Side-chain changes in a minibinder against a Ramlibacter HTH protein

The target was an HTH rpiR-type domain-containing protein from Ramlibacter.

Target sequence: MLDRIRSMGPRLPPAERRVGELALKDPAAFSRWPVSEIAKRSGVSTPTVVRFCRSLGYDGLTDLKERLARMTSTEPPHGR

Starting binder sequence: SNMSEEEIQNRIALPAAPHGDEAERLIKTGKFKGTIEELKEIVKQKVKRELGIGPALADKFVDDLFKDILAAQ

A model of the two together, with the target as the first chain:
């Protein structure tokens, strides 16, 4: 999932790219923030955060956050 | 309904996202025959009809969306 954010990031609209950059900086925190906090920290509106999730192929922020939480809890720094 | 703020945004913002994607594509390619304000109004009407939300919430949602799209150009 983080690899998808990295690979698709350059192809995203610039506002959605800011959301992706935040997610890559701190995936665990990103997975815990409400949509309003993500929007605030990315400098975008909440509709843009939801569009970011859709652009990555997820069914919204809840789906994305569940996948991030799974990765950060089941993939230690070395693991997959 | 008594949904949380995050649930409301996911249930409203997610179904409306394709309209934002289409609008951004039209703006980037220059293929929309009309003004940006006309396109914004079309999107506002679609959001109001499809989601059944009040006009003030629809207007704010679409205004915020277009602000981000236009700042990115």
């Amino acid at each position: 999932m983080l690899d998808r954010i990295r690979s698709m990031g350059p192809r995203l609209p610039p506002a959605e790219r800011r959301v992706g950059e935040l997610a890559l900086k701190d995936p665990a925190a990103f997975s815990r923030w409400p949509v309003s906090e993500i929007a605030k920290r990315s400098g975008v509106s909440t509709p843009t955060v939801v569009r970011f999730c859709r652009s990555l192929g997820y069914d919204g922020l809840t789906d994305l956050k569940e996948r991030l939480a799974r990765m950060t809890s089941t993939e230690p720094p070395h693991g997959r | 309904s008594n949904m949380s703020e995050e649930e409301i945004q996911n249930r409203i913002a997610l179904p409306a996202a394709p309209h934002g994607d289409e609008a951004e594509r039209l703006i980037k390619t220059g293929k929309f025959k009309g003004t940006i304000e006309e396109l914004k109004e079309i999107v506002k009407q679609k959001v109001k009809r499809e989601l059944g939300i009040g006009p003030a919430l629809a207007d704010k949602f679409v205004d915020d969306l277009f602000k981000d799209i236009l700042a990115a150009q």

All structures and binding outcomes here were computed, and none was measured.

The first variant carried D68L, in the binder's third helix. The aspartate lay against target V44 and S45 and hydrogen-bonded to the S45 backbone and the hydroxyls of S45 and T48. Predicted affinity fell relative to the starting design, which remained the parent, the best design so far. No reliable pose emerged, but a leucine side chain cannot accept hydrogen bonds, so it probably left that polar patch unsatisfied.

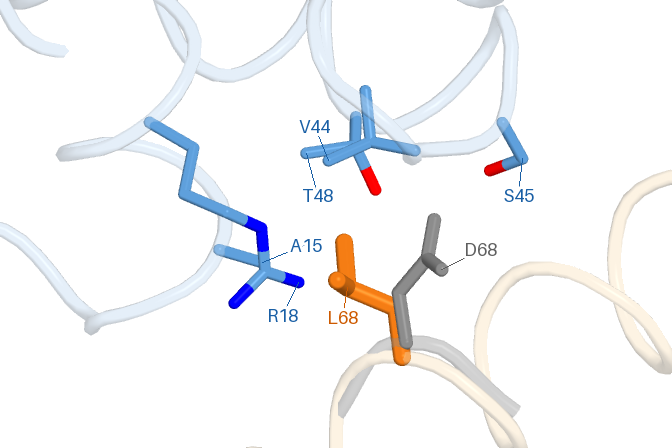
Binder D68L laid onto the parent's pose near target V44, S45 and T48, with the old side chain gray, the new one orange and target residues blue. Here and below, any dashes link polar atoms that lie close in one sampled model; a bond that most other predictions lack is treated as absent in the text.

D64I and I69Y came together on the same helix, where D64 rested on target S45 and I69 only grazed target R51. The pair underperformed in silico and could not be placed with confidence. Either a hydrocarbon beside the serine or a bulky ring near the arginine could have been responsible.

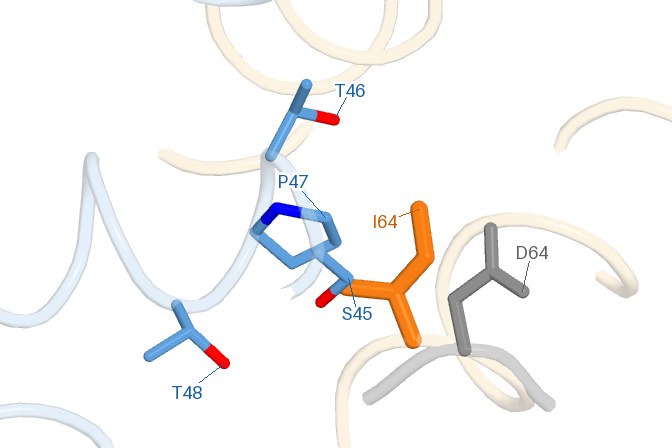
Binder D64I overlaid on the parent's pose, beside target S45, T46, P47 and T48.

The next variant combined P18E, in the first helix, with L65Y, in the third. The proline touched target R54, and the leucine lay across target P47 and R51. Together the changes were expected to reduce affinity, and the binding mode was uncertain. Glutamate near an arginine looked reasonable, but the proline's packing may have been missed, or tyrosine may have been too large for the leucine's space.

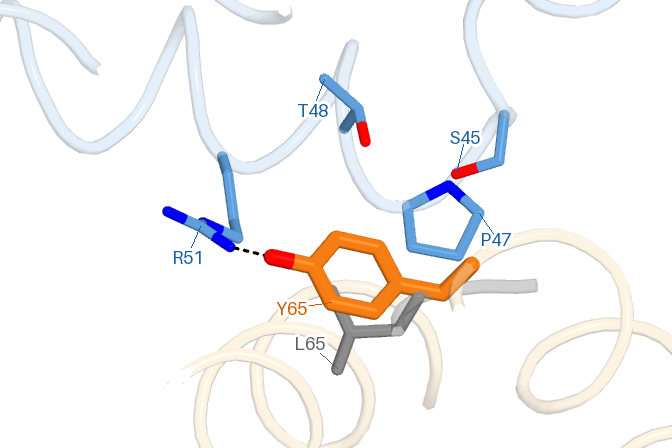
Binder L65Y with target S45, P47, T48 and R51.

D68E kept the charge of the aspartate that bonded to target S45 and T48 and added a methylene. Predicted affinity dropped, with no dependable pose to inspect. Since leucine had also lost here, the site seemed to need a carboxylate held at just the reach of aspartate.

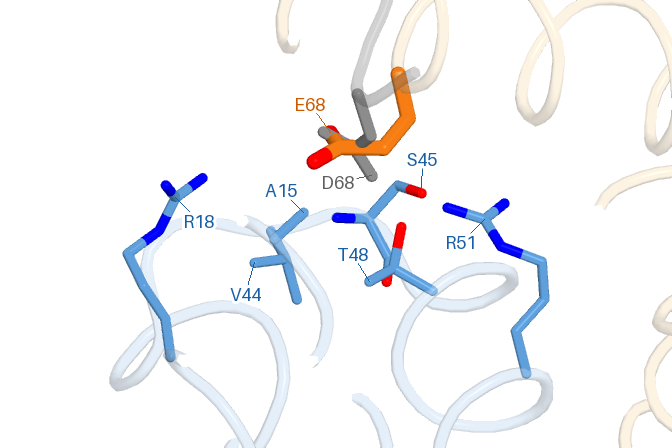
Binder D68E among target V44, S45, T48 and R51.

I69Y was then made alone, replacing the isoleucine at the fringe of target R51. It was expected to hurt, and the complex was again poorly defined. The tyrosine could therefore have accounted for the earlier loss alongside D64I, although the isoleucine's marginal contact did not explain why.

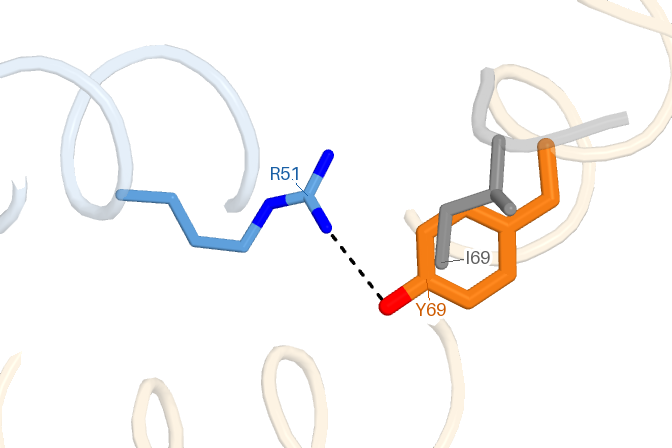
Binder I69Y next to target R51.

L14E put an acid in the first helix, where leucine had packed against target V50, D59 and G60. Predicted affinity rose, and this variant became the parent. The binder shifted, with E14 keeping only V50 of those partners. Binder E6 gained a hydrogen bond to target S36 and binder N10 settled against target V35, while binder A13, P18 and E24 lost their packing on target V50, R54 and P13, respectively. An acid plausibly suited a surface bearing target R51 and R54, though the gain may have come from the new seating as a whole.

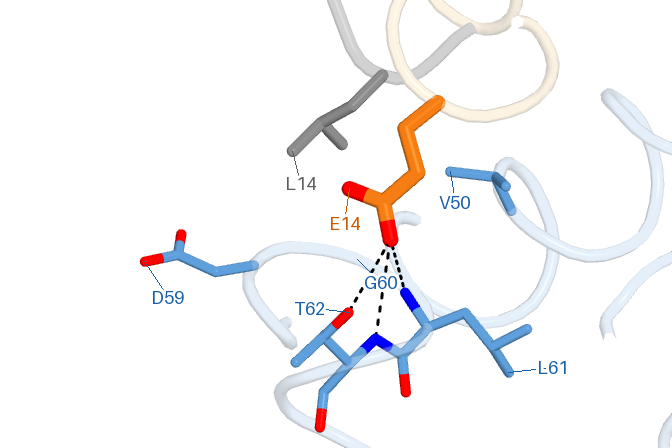
Binder L14E with target V50, D59, G60 and L61.

A13V was paired with I69A. In the shifted pose, binder A13 sat against target V35 and T46, while I69 still hardly reached target R51. The variant underperformed badly in silico and gave no trustworthy pose. A β-branched residue may have fitted poorly in the first helix, or trimming the isoleucine may have loosened the binder's own fold.

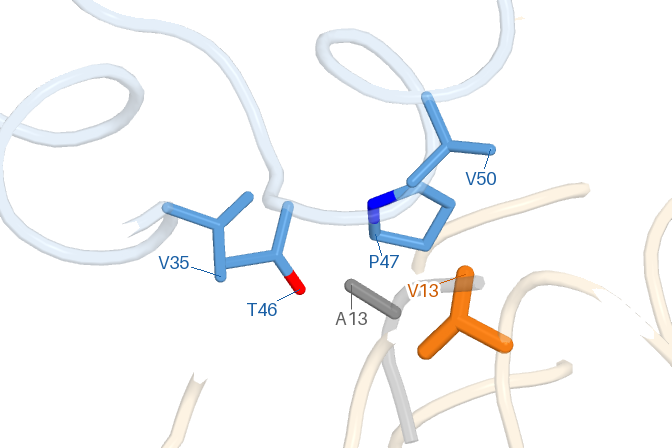
Binder A13V facing target V35, T46, P47 and V50.

F61I and L65D altered neighbouring turns of the third helix, both of which packed against target P47. Predicted affinity rose sharply, and both changes were carried forward. I61 stayed on the proline, and D65 also touched it while adding a hydrogen bond to target S45 and a salt bridge to target R51. Binder A17 gained contacts with target P47 and R51, whereas the salt bridges from binder D21 to target R54 and from binder E24 to target R51 disappeared. The new polar bonds may have contributed, but so may the smaller side chains around the proline, and neither change was tested alone.

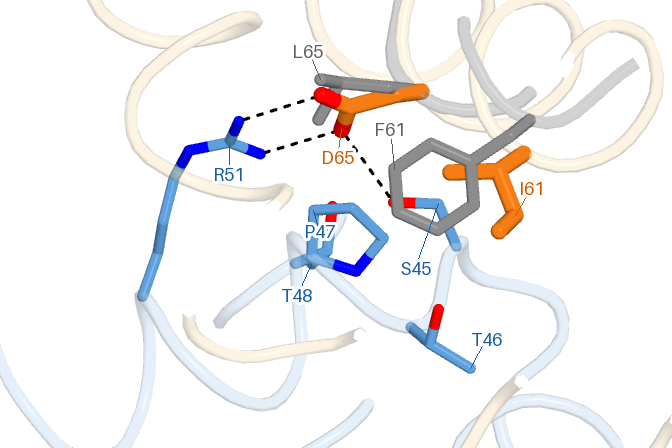
Binder L65D and F61I around target S45, P47 and R51.

S4T and D21S followed. Binder S4 lay in a loop with no persistent target contact, and D21, in the first helix, formed a salt bridge with target R51. The combination was expected to reduce affinity greatly. No pose was convincing, but the lost charge pair seemed a likelier cause than the conservative loop change.

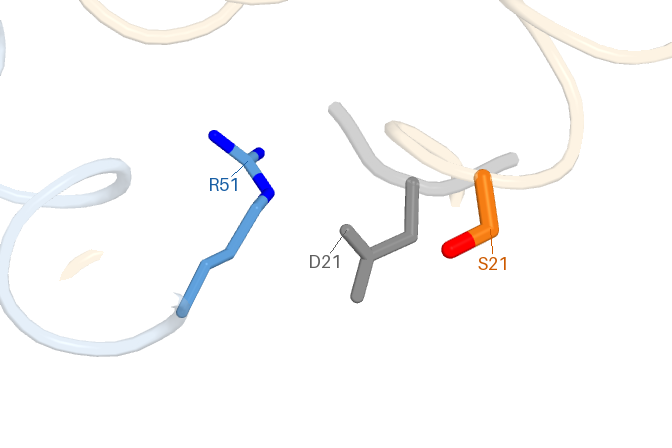
Binder D21S superimposed on the parent's pose, with target R51.

E14N and D65N replaced two binder acids with neutral amides. In this parent, E14 touched target V50 and paired with R54, while D65 engaged target S45, P47 and R51. Predicted affinity fell steeply, and the binder's placement became uncertain. Asparagine can still form hydrogen bonds, so lost attraction to the arginines was a reasonable explanation, though the cost could not be divided between the positions.

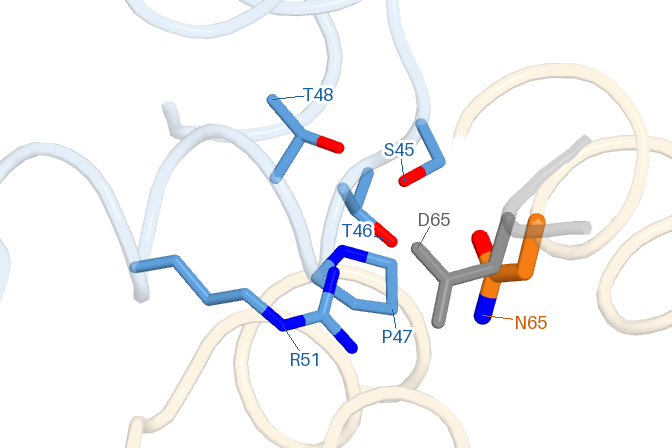
Binder D65N laid onto the parent's pose near target S45, P47 and R51.

A13I and A16V enlarged two first-helix alanines, the former against target V35 and T46 and the latter just brushing target P47. Predicted affinity was essentially unchanged, and the parent was kept. I13 packed against target T46 and P47, and V16 also met the proline. Binder E5 and Q9 picked up packing, but binder N10 lost its hydrogen bonds to the backbone of target V35 and S36, so gains and losses may have cancelled. That isoleucine was tolerated here argued against bulk or branching alone as the trouble in the A13V variant.

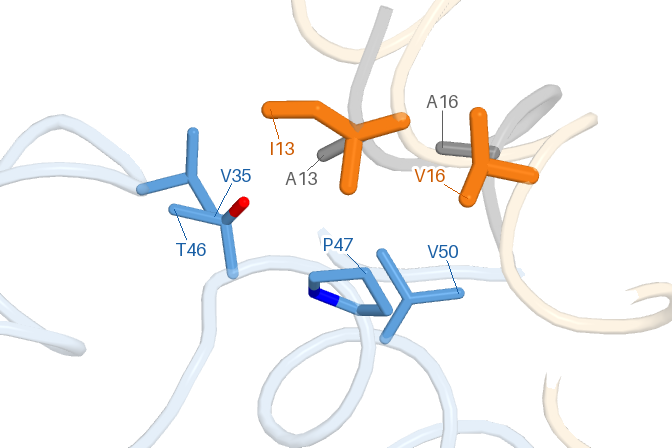
Binder A13I and A16V with target V35, T46, P47 and V50.

D21S was next made by itself, removing the carboxylate that paired with target R51. It underperformed by a wide margin in silico and yielded no reliable complex. The earlier loss thus did not require S4T, and the salt bridge from binder D21 looked like a main anchor.

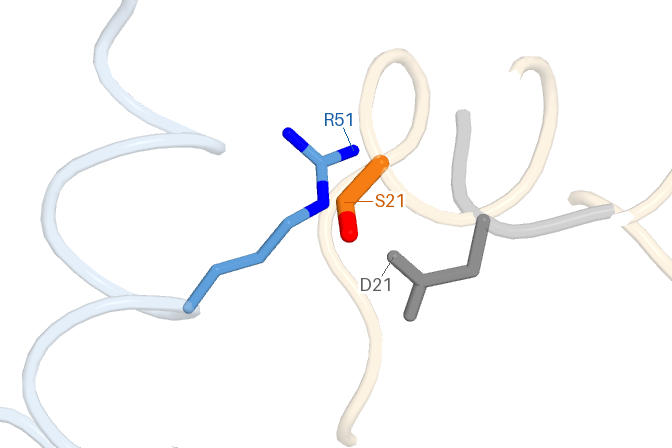
Binder D21S as a single change, overlaid on the parent's pose beside target R51.

D65E lengthened the binder acid that hydrogen-bonded to target S45, lay on P47 and paired with R51. This was expected to hurt considerably. The glutamate kept the proline contact and the salt bridge but let go of S45, and new hydrogen bonds from binder Q9 to target T46 and from binder E14 to the target L61 backbone did not compensate. Charge was evidently insufficient, and the longer side chain probably fitted this spot poorly.

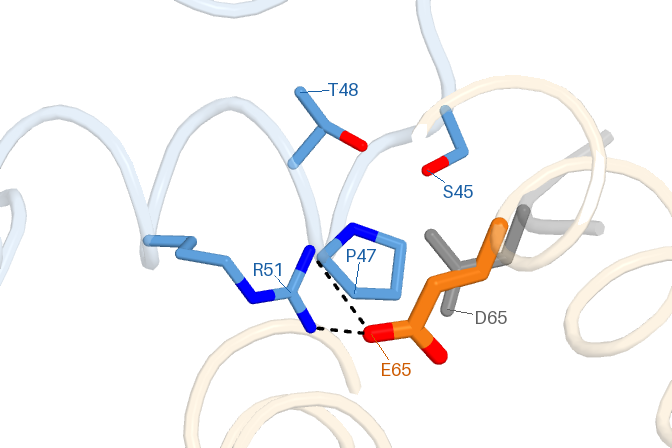
Binder D65E with target S45, P47, T48 and R51.

E6S and N10Y changed the early turns of the first helix. Binder E6 had a salt bridge to target K40, and N10 rested on target V35 while hydrogen-bonding to the V35 and S36 backbone and the S36 hydroxyl. Predicted affinity declined. S6 touched target P34 and bonded to the V35 backbone, and Y10 spread over target V35, V50, G60 and L61. The broader packing apparently did not repay the polar interactions given up, though either change could have been at fault.

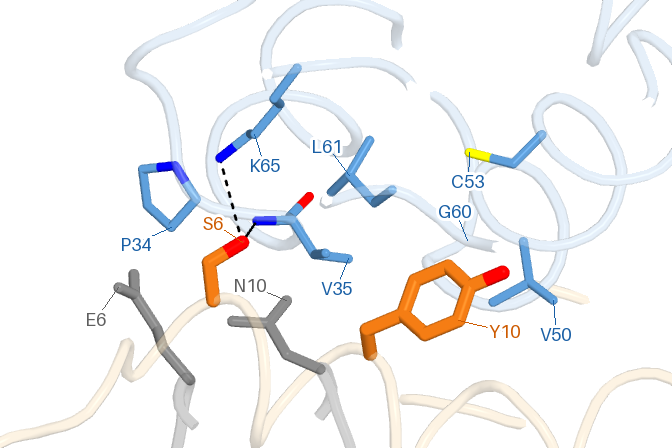
Binder N10Y and E6S near target P34, V35, V50, G60 and L61, with the parent laid onto the variant's pose.

D65V came with A72R. The aspartate contacted target S45, P47 and R51, and the alanine, in the binder's terminal loop, only skimmed target P13 and P14. This variant outperformed the parent in silico and replaced it. V65 packed only against target P47, and R72 made little more than glancing contact with target P14. Along the first helix, E6 gained packing on target S36, the Q9 backbone bonded to target T46, and E14 bonded to the target L61 backbone, although binder N10 and A17 gave up some contacts. An acid at binder position 65 was therefore dispensable. A compact side chain there may have let the first helix seat better, but a contribution from the arginine could not be excluded.

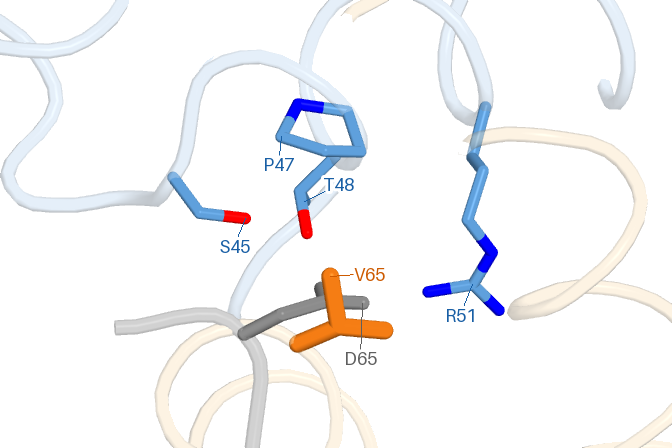
Binder D65V beside target S45, P47, T48 and R51.

E6L and G20Q were made on this new parent, in which E6 packed and hydrogen-bonded with target S36 and G20 scarcely met target R51. They were expected to reduce affinity substantially. Q20 lay against target R51 and bonded to S45 and T48, but L6 nearly lost touch with target S36. Binder P18 and D21 both released target R54, and the bond from the Q9 backbone to target T46 went too. These losses probably outweighed the glutamine's new bonds, which may also have competed with binder D68 for the same hydroxyls.

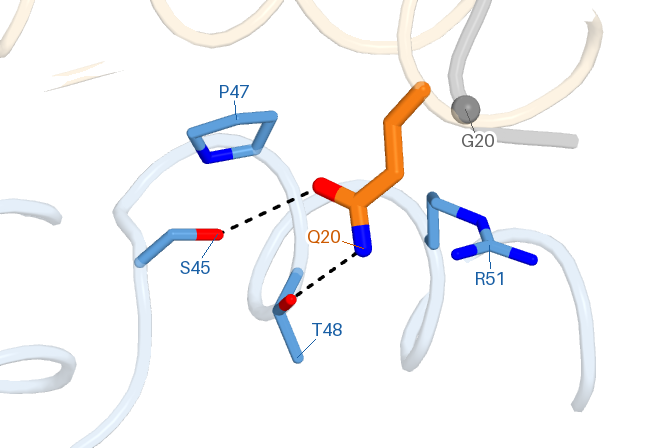
Binder G20Q with target S45, P47, T48 and R51.

E6L was also combined with A17V, replacing the glutamate on target S36 and an alanine that sat against target V50. Predicted affinity fell far below the parent's. The pose moved, with L6 on target P34 and V17 against target P47, V50 and R51. Binder E14 regained its salt bridge to target R54, but binder N10 lost its packing on target V35 and its bond to the S36 backbone, and binder Q9 lost its bond to target T46. Valine may have pushed the helix out of place, yet both E6L variants fared poorly, so the leucine was also suspect. Neither change was isolated.

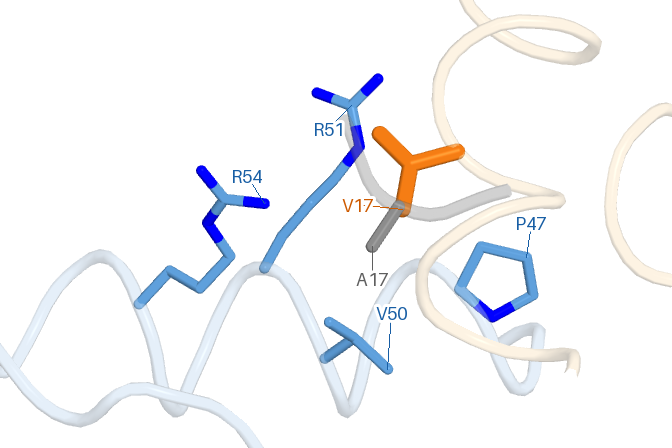
Binder A17V facing target P47, V50, R51 and R54.

The best design overall was the variant that introduced D65V and A72R. It differed from the start by L14E, F61I, L65V and A72R, its predicted affinity was much higher, and its interface was modelled with confidence.

Final binder sequence: SNMSEEEIQNRIAEPAAPHGDEAERLIKTGKFKGTIEELKEIVKQKVKRELGIGPALADKIVDDVFKDILARQ

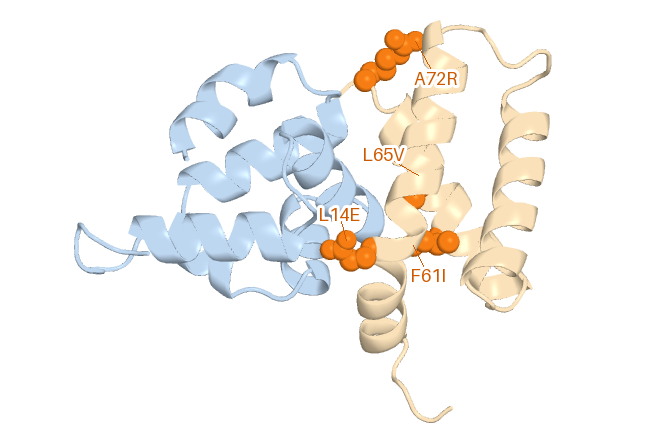
The whole final complex, with the target pale blue, the binder pale orange and the side chains that differ from the start as orange spheres.

Taken together, the predictions favored a binder that brought acids to the target's arginine-bearing face and precise hydrogen bonds to its hydroxyls. The clearest preferences were aspartate at binder position 21, paired with target R51 and R54, and aspartate at 68, bonded to target S45 and T48. Glutamate was preferred to leucine at binder position 14, beside target V50 and L61. On the less direct evidence of paired changes, the predictions also favored modestly sized aliphatic residues, binder I61 and V65, around target P47, and polar residues, binder E6 and N10, at target S36. Alanine sufficed at binder positions 13, 16 and 17.

The changes to avoid, by these predictions, were removing the acid at binder position 21 or 68, using the longer glutamate at 65 or 68, and placing tyrosine at 69. Variants that traded the polar contacts of binder E6 or N10 for more hydrophobic packing at best left predicted affinity where it was.